Interviewer: An arginine sits in a loop beside a hydrophobic patch on our target, an archaeal MoaD/ThiS family protein. Both sequences are numbered sequentially, without antibody numbering.

Target: MVSIRLFAGFREKIGAEKIEVSVPVEIRLEDFIRRLGSDYPEIGALIEKSRATIAVNHEIVGMDQIISDSDEIALFPPVSGG

Starting nanobody: QVQLQESGGGLVQAGGSLRVSCAASGRTSSIRSVAWFRQAPGKEREFLAAMSFFGTTEYGDSVRGRFTISRDYAKNSVDLQLDGLRPEDTAVYYCAASRLFGLPVDEGELDYWGQGTQVTVSS

The two are predicted to dock like this:
Amino acid sequence: MVSIRLFAGFREKIGAEKIEVSVPVEIRLEDFIRRLGSDYPEIGALIEKSRATIAVNHEIVGMDQIISDSDEIALFPPVSGG
Amino acid sequence: QVQLQESGGGLVQAGGSLRVSCAASGRTSSIRSVAWFRQAPGKEREFLAAMSFFGTTEYGDSVRGRFTISRDYAKNSVDLQLDGLRPEDTAVYYCAASRLFGLPVDEGELDYWGQGTQVTVSS
């Protein structure tokens, strides 16, 4: 299970600080976020209206990062200056 | 540090088809959505099609049903299939990209622009 931490507006709109999502052993972050948006339409809609920042294990990473079922994803608003 | 390059333009007879492609290089991990626009001489730039990060699509009214945006995973490109071409479709076709996950239908939402490819439709 991949855990997803929700911050700020994501936490407020979803009503949870964390959710758990079942994934294949390894998956590209890009593919994971696409599946997340499909499986959890409310989360997908929030991401779709934003330039959200995505972190894996407390690091801001590119969409080509490979993740596993032991990783932690964080969704939060875009950081200033990129 | 993102470069977009269009290809596939050219001359085609009315009723014909073309496929234009958009390839990105540089810091491409920041690209989340793509759109196609066109501009004919003396006219404003016109929205044609967009694809969100999630694969959602939108089309301009003048091309709905004739143009199809798609992702080519083998070429790592976002393509626009132009079917049922008319002389009025003659224009420079531009690929554009955004850091926005959703549909970038307004020009102000696009962060990167290509140089354009000419499509000419003869009668």
């Amino acid at each position: 299970m991949v855990s997803i931490r929700l911050f700020a507006g994501f936490r407020e709109k979803i009503g949870a600080e964390k959710i758990e999502v079942s994934v294949p052993v390894e998956i590209r972050l890009e593919d994971f976020i696409r599946r997340l948006g499909s499986d959890y339409p409310e989360i997908g809609a929030l991401i779709e209206k934003s330039r959200a920042t995505i972190a894996v294990n407390h690091e801001i990473v590119g969409m080509d990062q490979i993740i596993s079922d032991s990783d932690e994803i964080a969704l939060f608003p875009p950081v200033s200056g990129g | 540090q993102v470069q977009l390059q269009e290809s596939g333009g050219g001359l085609v007879q009315a009723g014909g088809s073309l496929r234009v492609s958009c390839a990105a290089s540089g810091r491409t991990s920041s690209i989340r959505s793509v759109a196609w626009f066109r501009q004919a001489p003396g006219k404003e730039r016109e929205f044609l099609a967009a694809m969100s990060f999630f694969g959602t699509t939108e089309y301009g009214d003048s091309v709905r049903g004739r143009f199809t945006i798609s992702r080519d995973y083998a070429k790592n490109s976002v393509d626009l299939q132009l079917d049922g071409l008319r002389p009025e479709d003659t224009a420079v076709y531009y690929c554009a990209a955004s850091r926005l996950f959703g549909l970038p239908v307004d020009e102000g939402e696009l962060d990167y622009w290509g140089q354009g490819t000419q499509v000419t439709v003869s009668s």

What kind of evidence do we have?

Designer: Every structure and change in binding is computed, not measured. Each variant is compared with the parent sequence, the best design so far.

Interviewer: Take Ser30 to Val in CDR1, Phe54 to Tyr in CDR2 and Phe101 to Leu in CDR3. Ser30 has no steady contact, while both phenylalanines meet target Ile47 and Glu48.

Designer: The variant scores far above the start and becomes the parent sequence. The pose shifts: Leu101 settles among target Ile33, Ile47, Thr53 and Ile54, Tyr54 hydrogen-bonds to Ile33's backbone, and Val30 grazes the surface. Binder Arg32 gains hydrogen bonds to target Thr53 and Ile54. Leucine may fit the patch better, but the mutations share the credit.

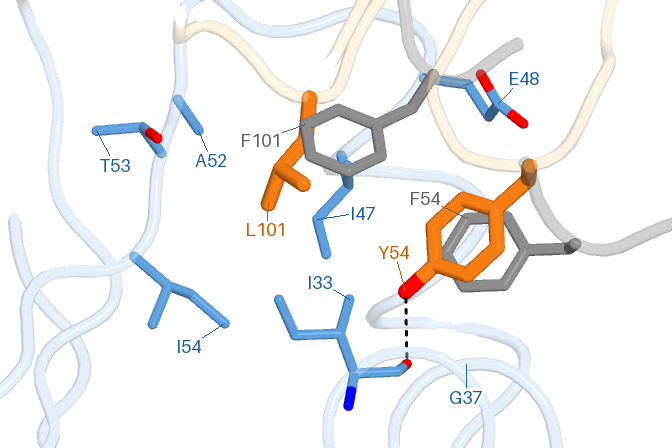
Phe54 to Tyr and Phe101 to Leu near target Ile33, Ile47 and Ile54, with old side chains gray, new ones orange and target residues blue. Throughout, dashed lines are the polar contacts of just the one model drawn; the text counts only contacts that most of the models share.

Interviewer: What about Ile31 to Leu, in CDR1? The isoleucine only brushes target Met63.

Designer: It is predicted to be severely damaging. Leucine keeps that contact, but binder Arg32, Arg99 and Leu100 each lose one. Isoleucine's branching may brace the loops.

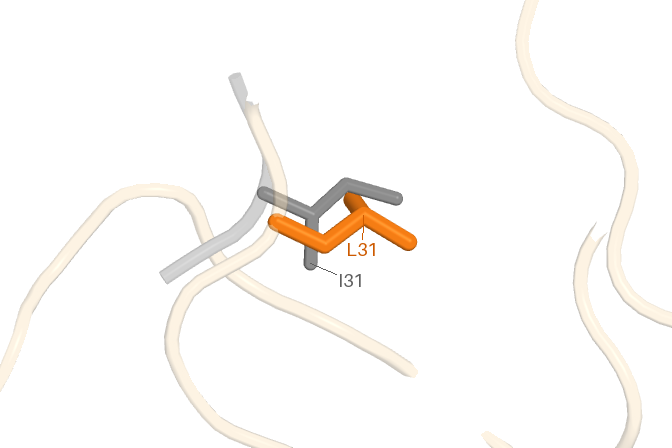
Ile31 to Leu, with no target residue close enough to draw.

Interviewer: Arg27 to Ile, Phe53 to His and Leu103 to Val? Phe53 rests on target Glu30, Ile33, Arg34 and Met63; the others make glancing contacts.

Designer: This scores far below the parent sequence, with no reliable pose. Histidine may be too polar there, though no mutation is isolated.

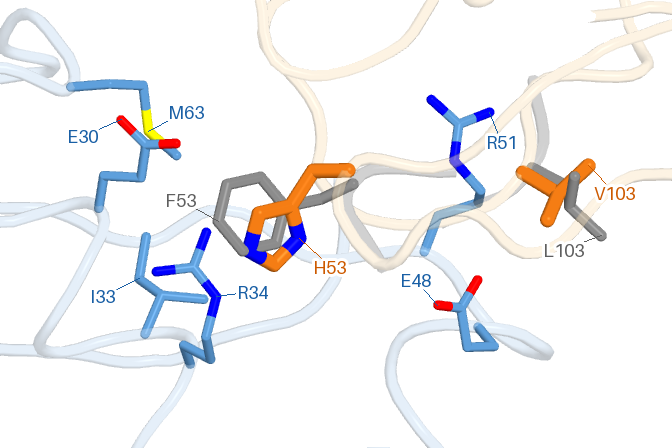
Phe53 to His and Leu103 to Val near target Ile33, Arg34, Glu48 and Met63.

Interviewer: And Leu100 to Phe, where leucine lies against target Arg51 and Ala52?

Designer: That is predicted to be deleterious. The ring also reaches target Thr53 and Pro78, but binder Arg32 loses two hydrogen bonds. Its bulk probably displaces a useful neighbor.

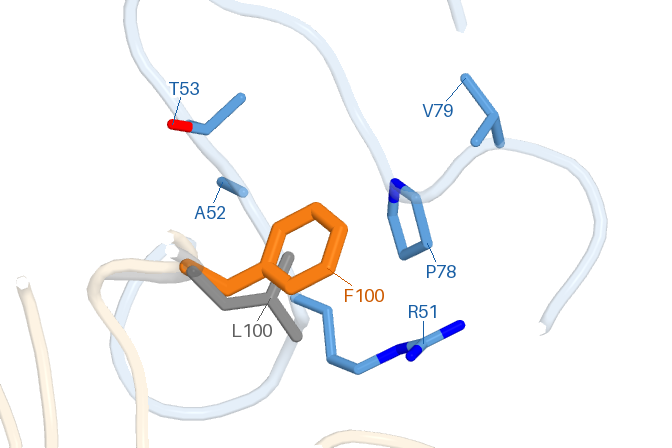
Leu100 to Phe beside target Arg51, Ala52, Thr53 and Pro78.

Interviewer: Glu58 to Lys, Leu100 to Thr and Leu101 to Phe? Glu58 has no stable partner, and the leucines cover target Ala52 and the hydrophobic patch.

Designer: The set is predicted to be strongly damaging, and no dependable pose emerges. Replacing both leucines may spoil the fit.

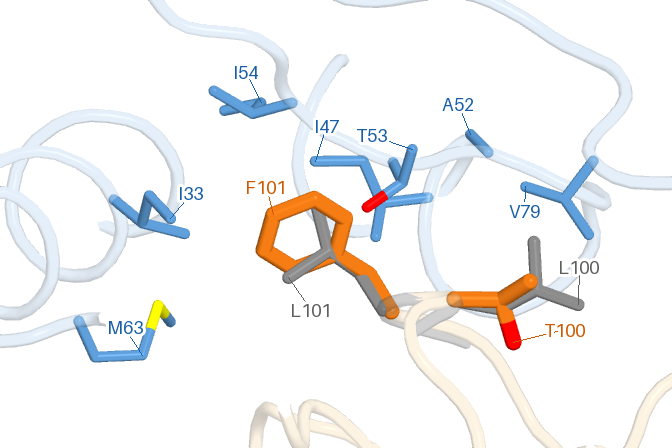
Leu100 to Thr and Leu101 to Phe, overlaid on the parent pose near target Ile33, Ile47 and Ala52.

Interviewer: How do Arg27 to Tyr and Ser29 to Lys fare? Arg27 skims target residues 60 to 62, and Ser29 hydrogen-bonds to target Met63, backbone to backbone.

Designer: They are predicted to be neutral, so the parent sequence stays. Tyr27 grazes target Gly62, while Lys29 reaches Asp64 and keeps the backbone bond, which presumably needs no particular side chain.

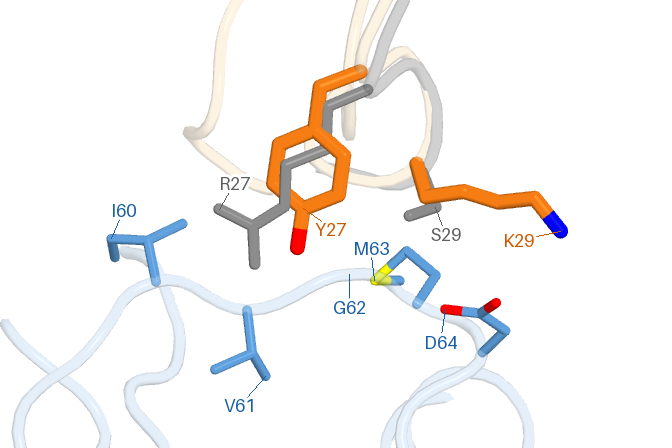
Arg27 to Tyr and Ser29 to Lys near target Gly62, Met63 and Asp64.

Interviewer: Consider Tyr54 to Phe with Leu101 to Phe. Both current residues contact target Ile33 and Ile47.

Designer: The pair scores below the parent sequence. The pose shifts and starting contacts return: Phe101 bonds to target Ser50's backbone instead of Ala52's, and binder Arg32 loses two hydrogen bonds. Tyr54, Leu101 or both seem to hold the favored pose.

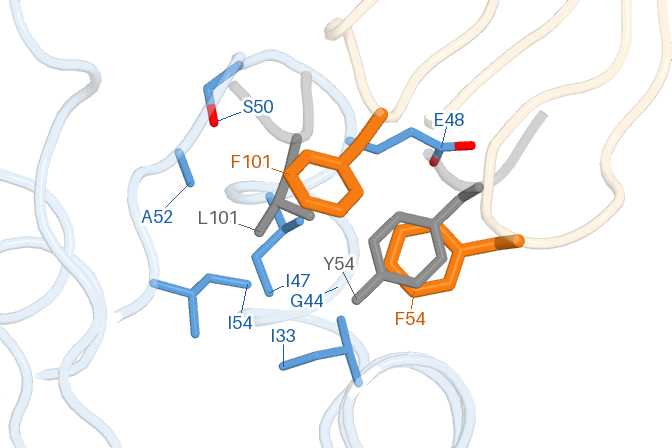
Tyr54 to Phe and Leu101 to Phe near target Ile33, Ile47, Glu48 and Ser50.

Interviewer: Gly108 to Asp and Glu109 to Asp, in CDR3? Gly108 has no steady partner, and Glu109 leans on target Arg51.

Designer: These are predicted to be beneficial and carry forward. Asp109 forms a salt bridge with Arg51, which Asp108 just touches. The shorter acid may position its charge better, and the extra negative charge may help.

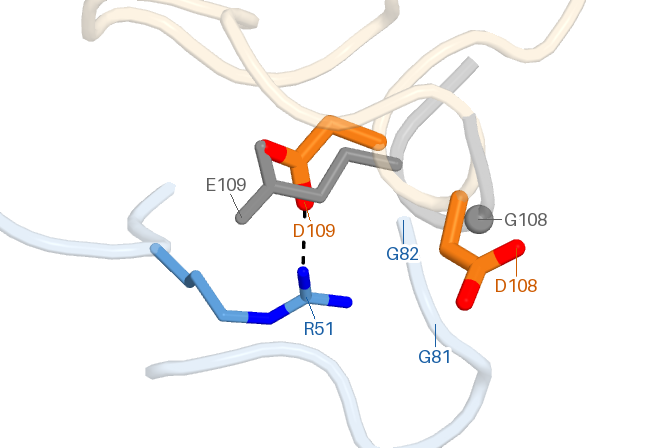
Gly108 to Asp and Glu109 to Asp beside target Arg51.

Interviewer: Now Arg32 to Tyr, Tyr54 to Phe and Leu101 to Phe. Arg32 hydrogen-bonds to target Thr53 and the backbones of Ile54 and Val61; the others cover Ile33 and Ile47.

Designer: The result scores far below the parent sequence, without a trustworthy pose. The phenylalanines were already unfavorable together, and losing arginine's hydrogen-bond donors may compound that.

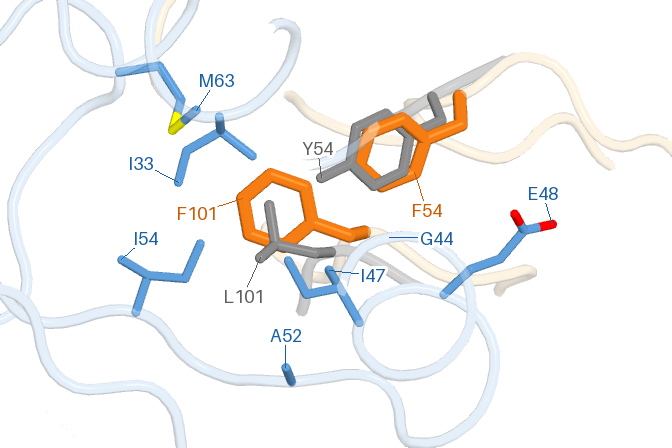
Tyr54 to Phe and Leu101 to Phe near target Ile33, Ile47 and Ile54.

Interviewer: Arg32 to Lys, Leu100 to Tyr and Asp109 to Thr? Arg32 holds those same bonds, and the other two meet target Arg51.

Designer: The combination is predicted to be highly deleterious, leaving the pose uncertain. Lysine lacks arginine's spread of donors, tyrosine adds bulk, and threonine cannot form a salt bridge. Any could contribute.

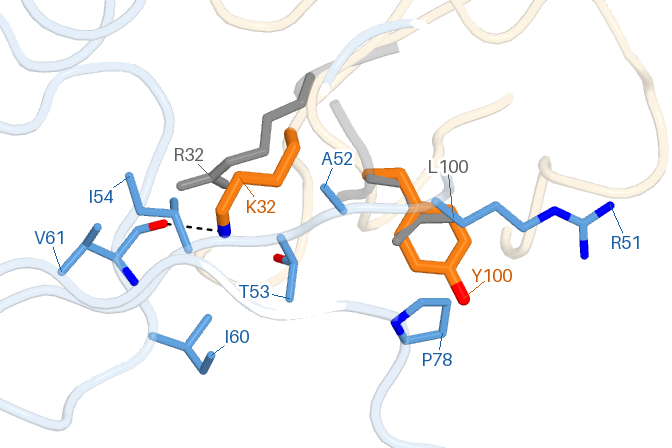
Arg32 to Lys and Leu100 to Tyr near target Arg51, Thr53, Ile54 and Val61.

Interviewer: What of Val30 to Asp, Gly102 to Ile and Asp109 to Tyr? Val30 skims target Val61, Gly102 lies near Glu48 and Ser50, and Asp109 pairs with Arg51.

Designer: They score well below the parent sequence, with no convincing pose. Crowding at the glycine position or loss of the salt bridge could explain it.

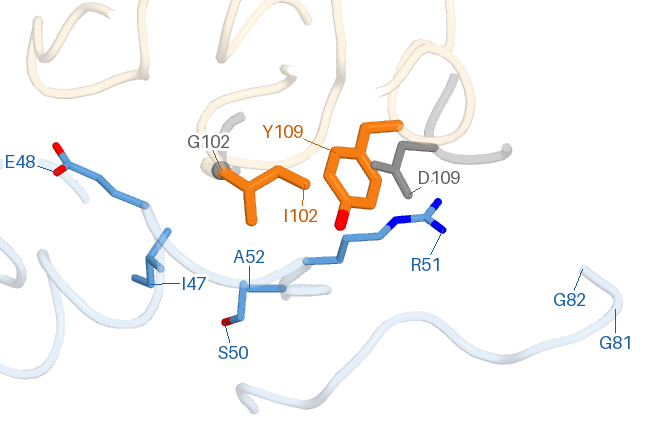
Gly102 to Ile and Asp109 to Tyr near target Glu48, Ser50 and Arg51.

Interviewer: Arg99 to Leu, in CDR3? The arginine rests on target Ile60, and its backbone bonds to Thr53.

Designer: It is predicted to be advantageous and joins the parent sequence. Both contacts persist, though binder Leu103 loses a backbone bond to target Glu48. Leucine plausibly suits Ile60 better and removes positive charge from Arg51's vicinity.

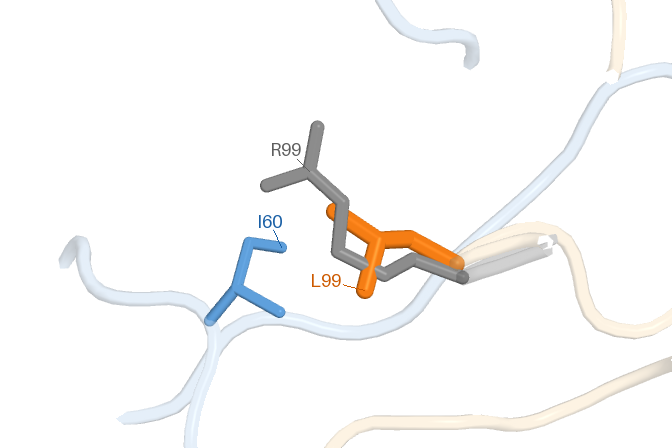
Arg99 to Leu beside target Ile60.

Interviewer: Thr56 to Ser, Pro104 to Gln and Leu110 to Tyr? Only Thr56 has a steady contact, a hydrogen bond to target Glu48.

Designer: This variant scores above the parent sequence and replaces it. Ser56 keeps the bond, Gln104 adds one to target Ser50's backbone, and binder Leu103 regains its bond to Glu48. Tyr110 makes no lasting contact. Removing proline may let CDR3 settle, though its share is unknown.

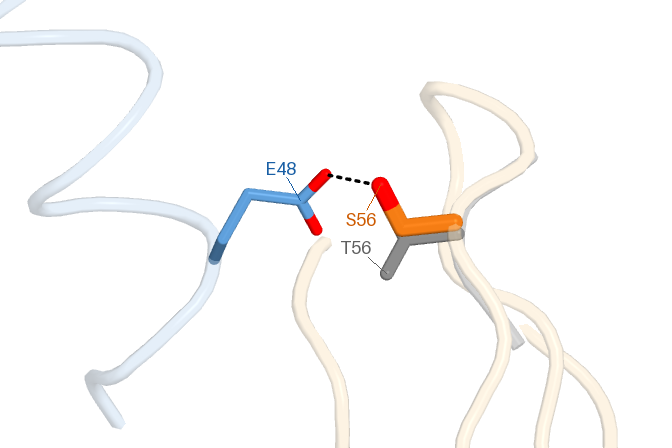
Thr56 to Ser beside target Glu48.

Interviewer: Arg27 to Asp, Arg32 to Gly and Leu101 to Ile? Arg27 grazes target Ile60, Arg32 bonds to Thr53, Ile54 and Val61, and Leu101 fills the patch.

Designer: Together they are predicted to be very damaging. Asp27 and Gly32 make no steady contacts, and Ile101 loses target Ile33, Thr53 and Ile54. Two likely anchors erode at once.

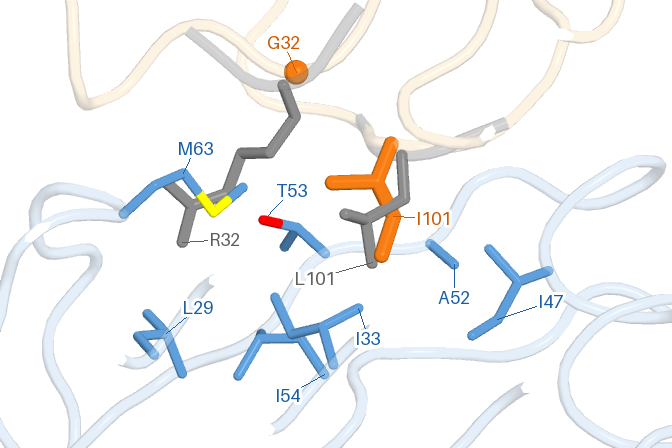
Arg32 to Gly and Leu101 to Ile near target Ile33, Thr53 and Ile54.

Interviewer: Arg27 to Thr, Ser52 to Asn and Leu103 to Phe? Arg27 brushes target Ile60, while Ser52 and Leu103's backbone hydrogen-bond to Glu48.

Designer: That scores far below the parent sequence. Thr27 loses contact, both bonds to Glu48 disappear, and binder Tyr54 and Leu101 slip from target Ile33. The larger side chains may pry the interface open.

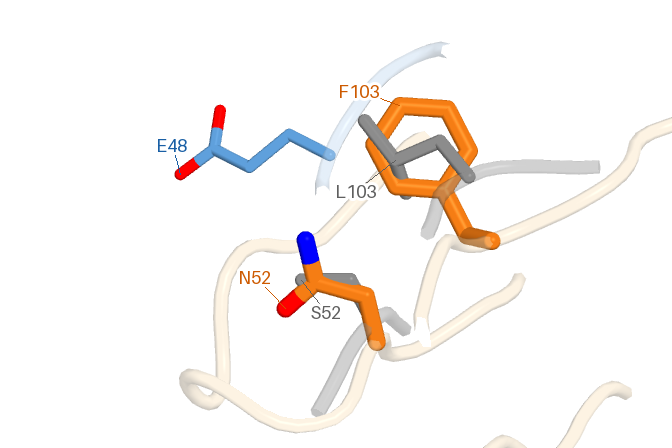
Ser52 to Asn and Leu103 to Phe around target Glu48.

Interviewer: And Phe53 to Leu with Leu103 to Glu? Phe53 covers target Glu30, Ile33, Arg34 and Met63, and Leu103 has that bond to Glu48.

Designer: The pair is predicted to be strongly deleterious. Leu53 gains a backbone bond to Arg34 but packs only against Ile33 and Met63, while Glu103 loses its bond and sits near Glu48. Repulsion and reduced packing probably outweigh scattered gains elsewhere.

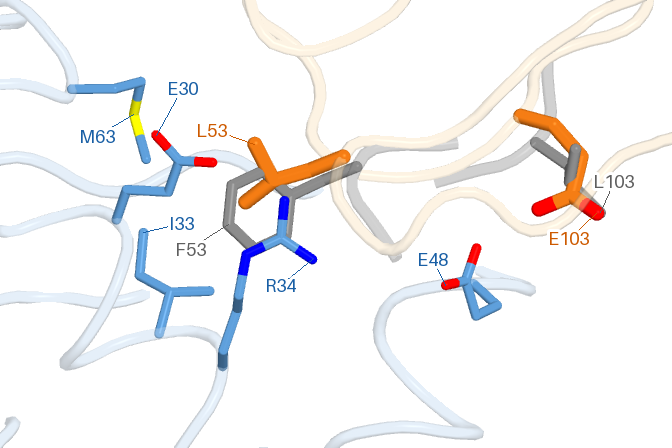
Phe53 to Leu and Leu103 to Glu near target Ile33, Arg34, Glu48 and Met63.

Interviewer: Which design comes out best?

Designer: The one carrying Val30, Tyr54, Ser56, Leu99, Leu101, Gln104, Asp108, Asp109 and Tyr110. It scores far above the start, with a confidently predicted interface.

Its sequence: QVQLQESGGGLVQAGGSLRVSCAASGRTSVIRSVAWFRQAPGKEREFLAAMSFYGSTEYGDSVRGRFTISRDYAKNSVDLQLDGLRPEDTAVYYCAASLLLGLQVDEDDYDYWGQGTQVTVSS

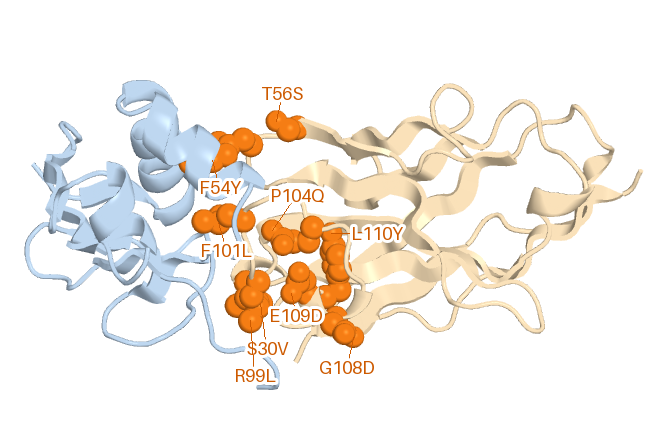
The final complex, with the target pale blue, the binder pale orange and side chains differing from the start as orange spheres.

Interviewer: So what does this target want?

Designer: The predictions favor Phe53, Tyr54 and Leu101 around target Ile33, with Leu99 on Ile60 and Leu100 on Ala52. They favor binder Arg32 bonding to target Thr53, Ile54 and Val61, small hydroxyl side chains at binder positions 52 and 56 for Glu48, Gln104 for Ser50, and Asp109 for Arg51.

They disfavor leucine at binder position 31 and phenylalanine at 100. Judging from combined mutations only, they also disfavor replacing Arg32, a ring at 101, bulk at 102 and an acid facing target Glu48.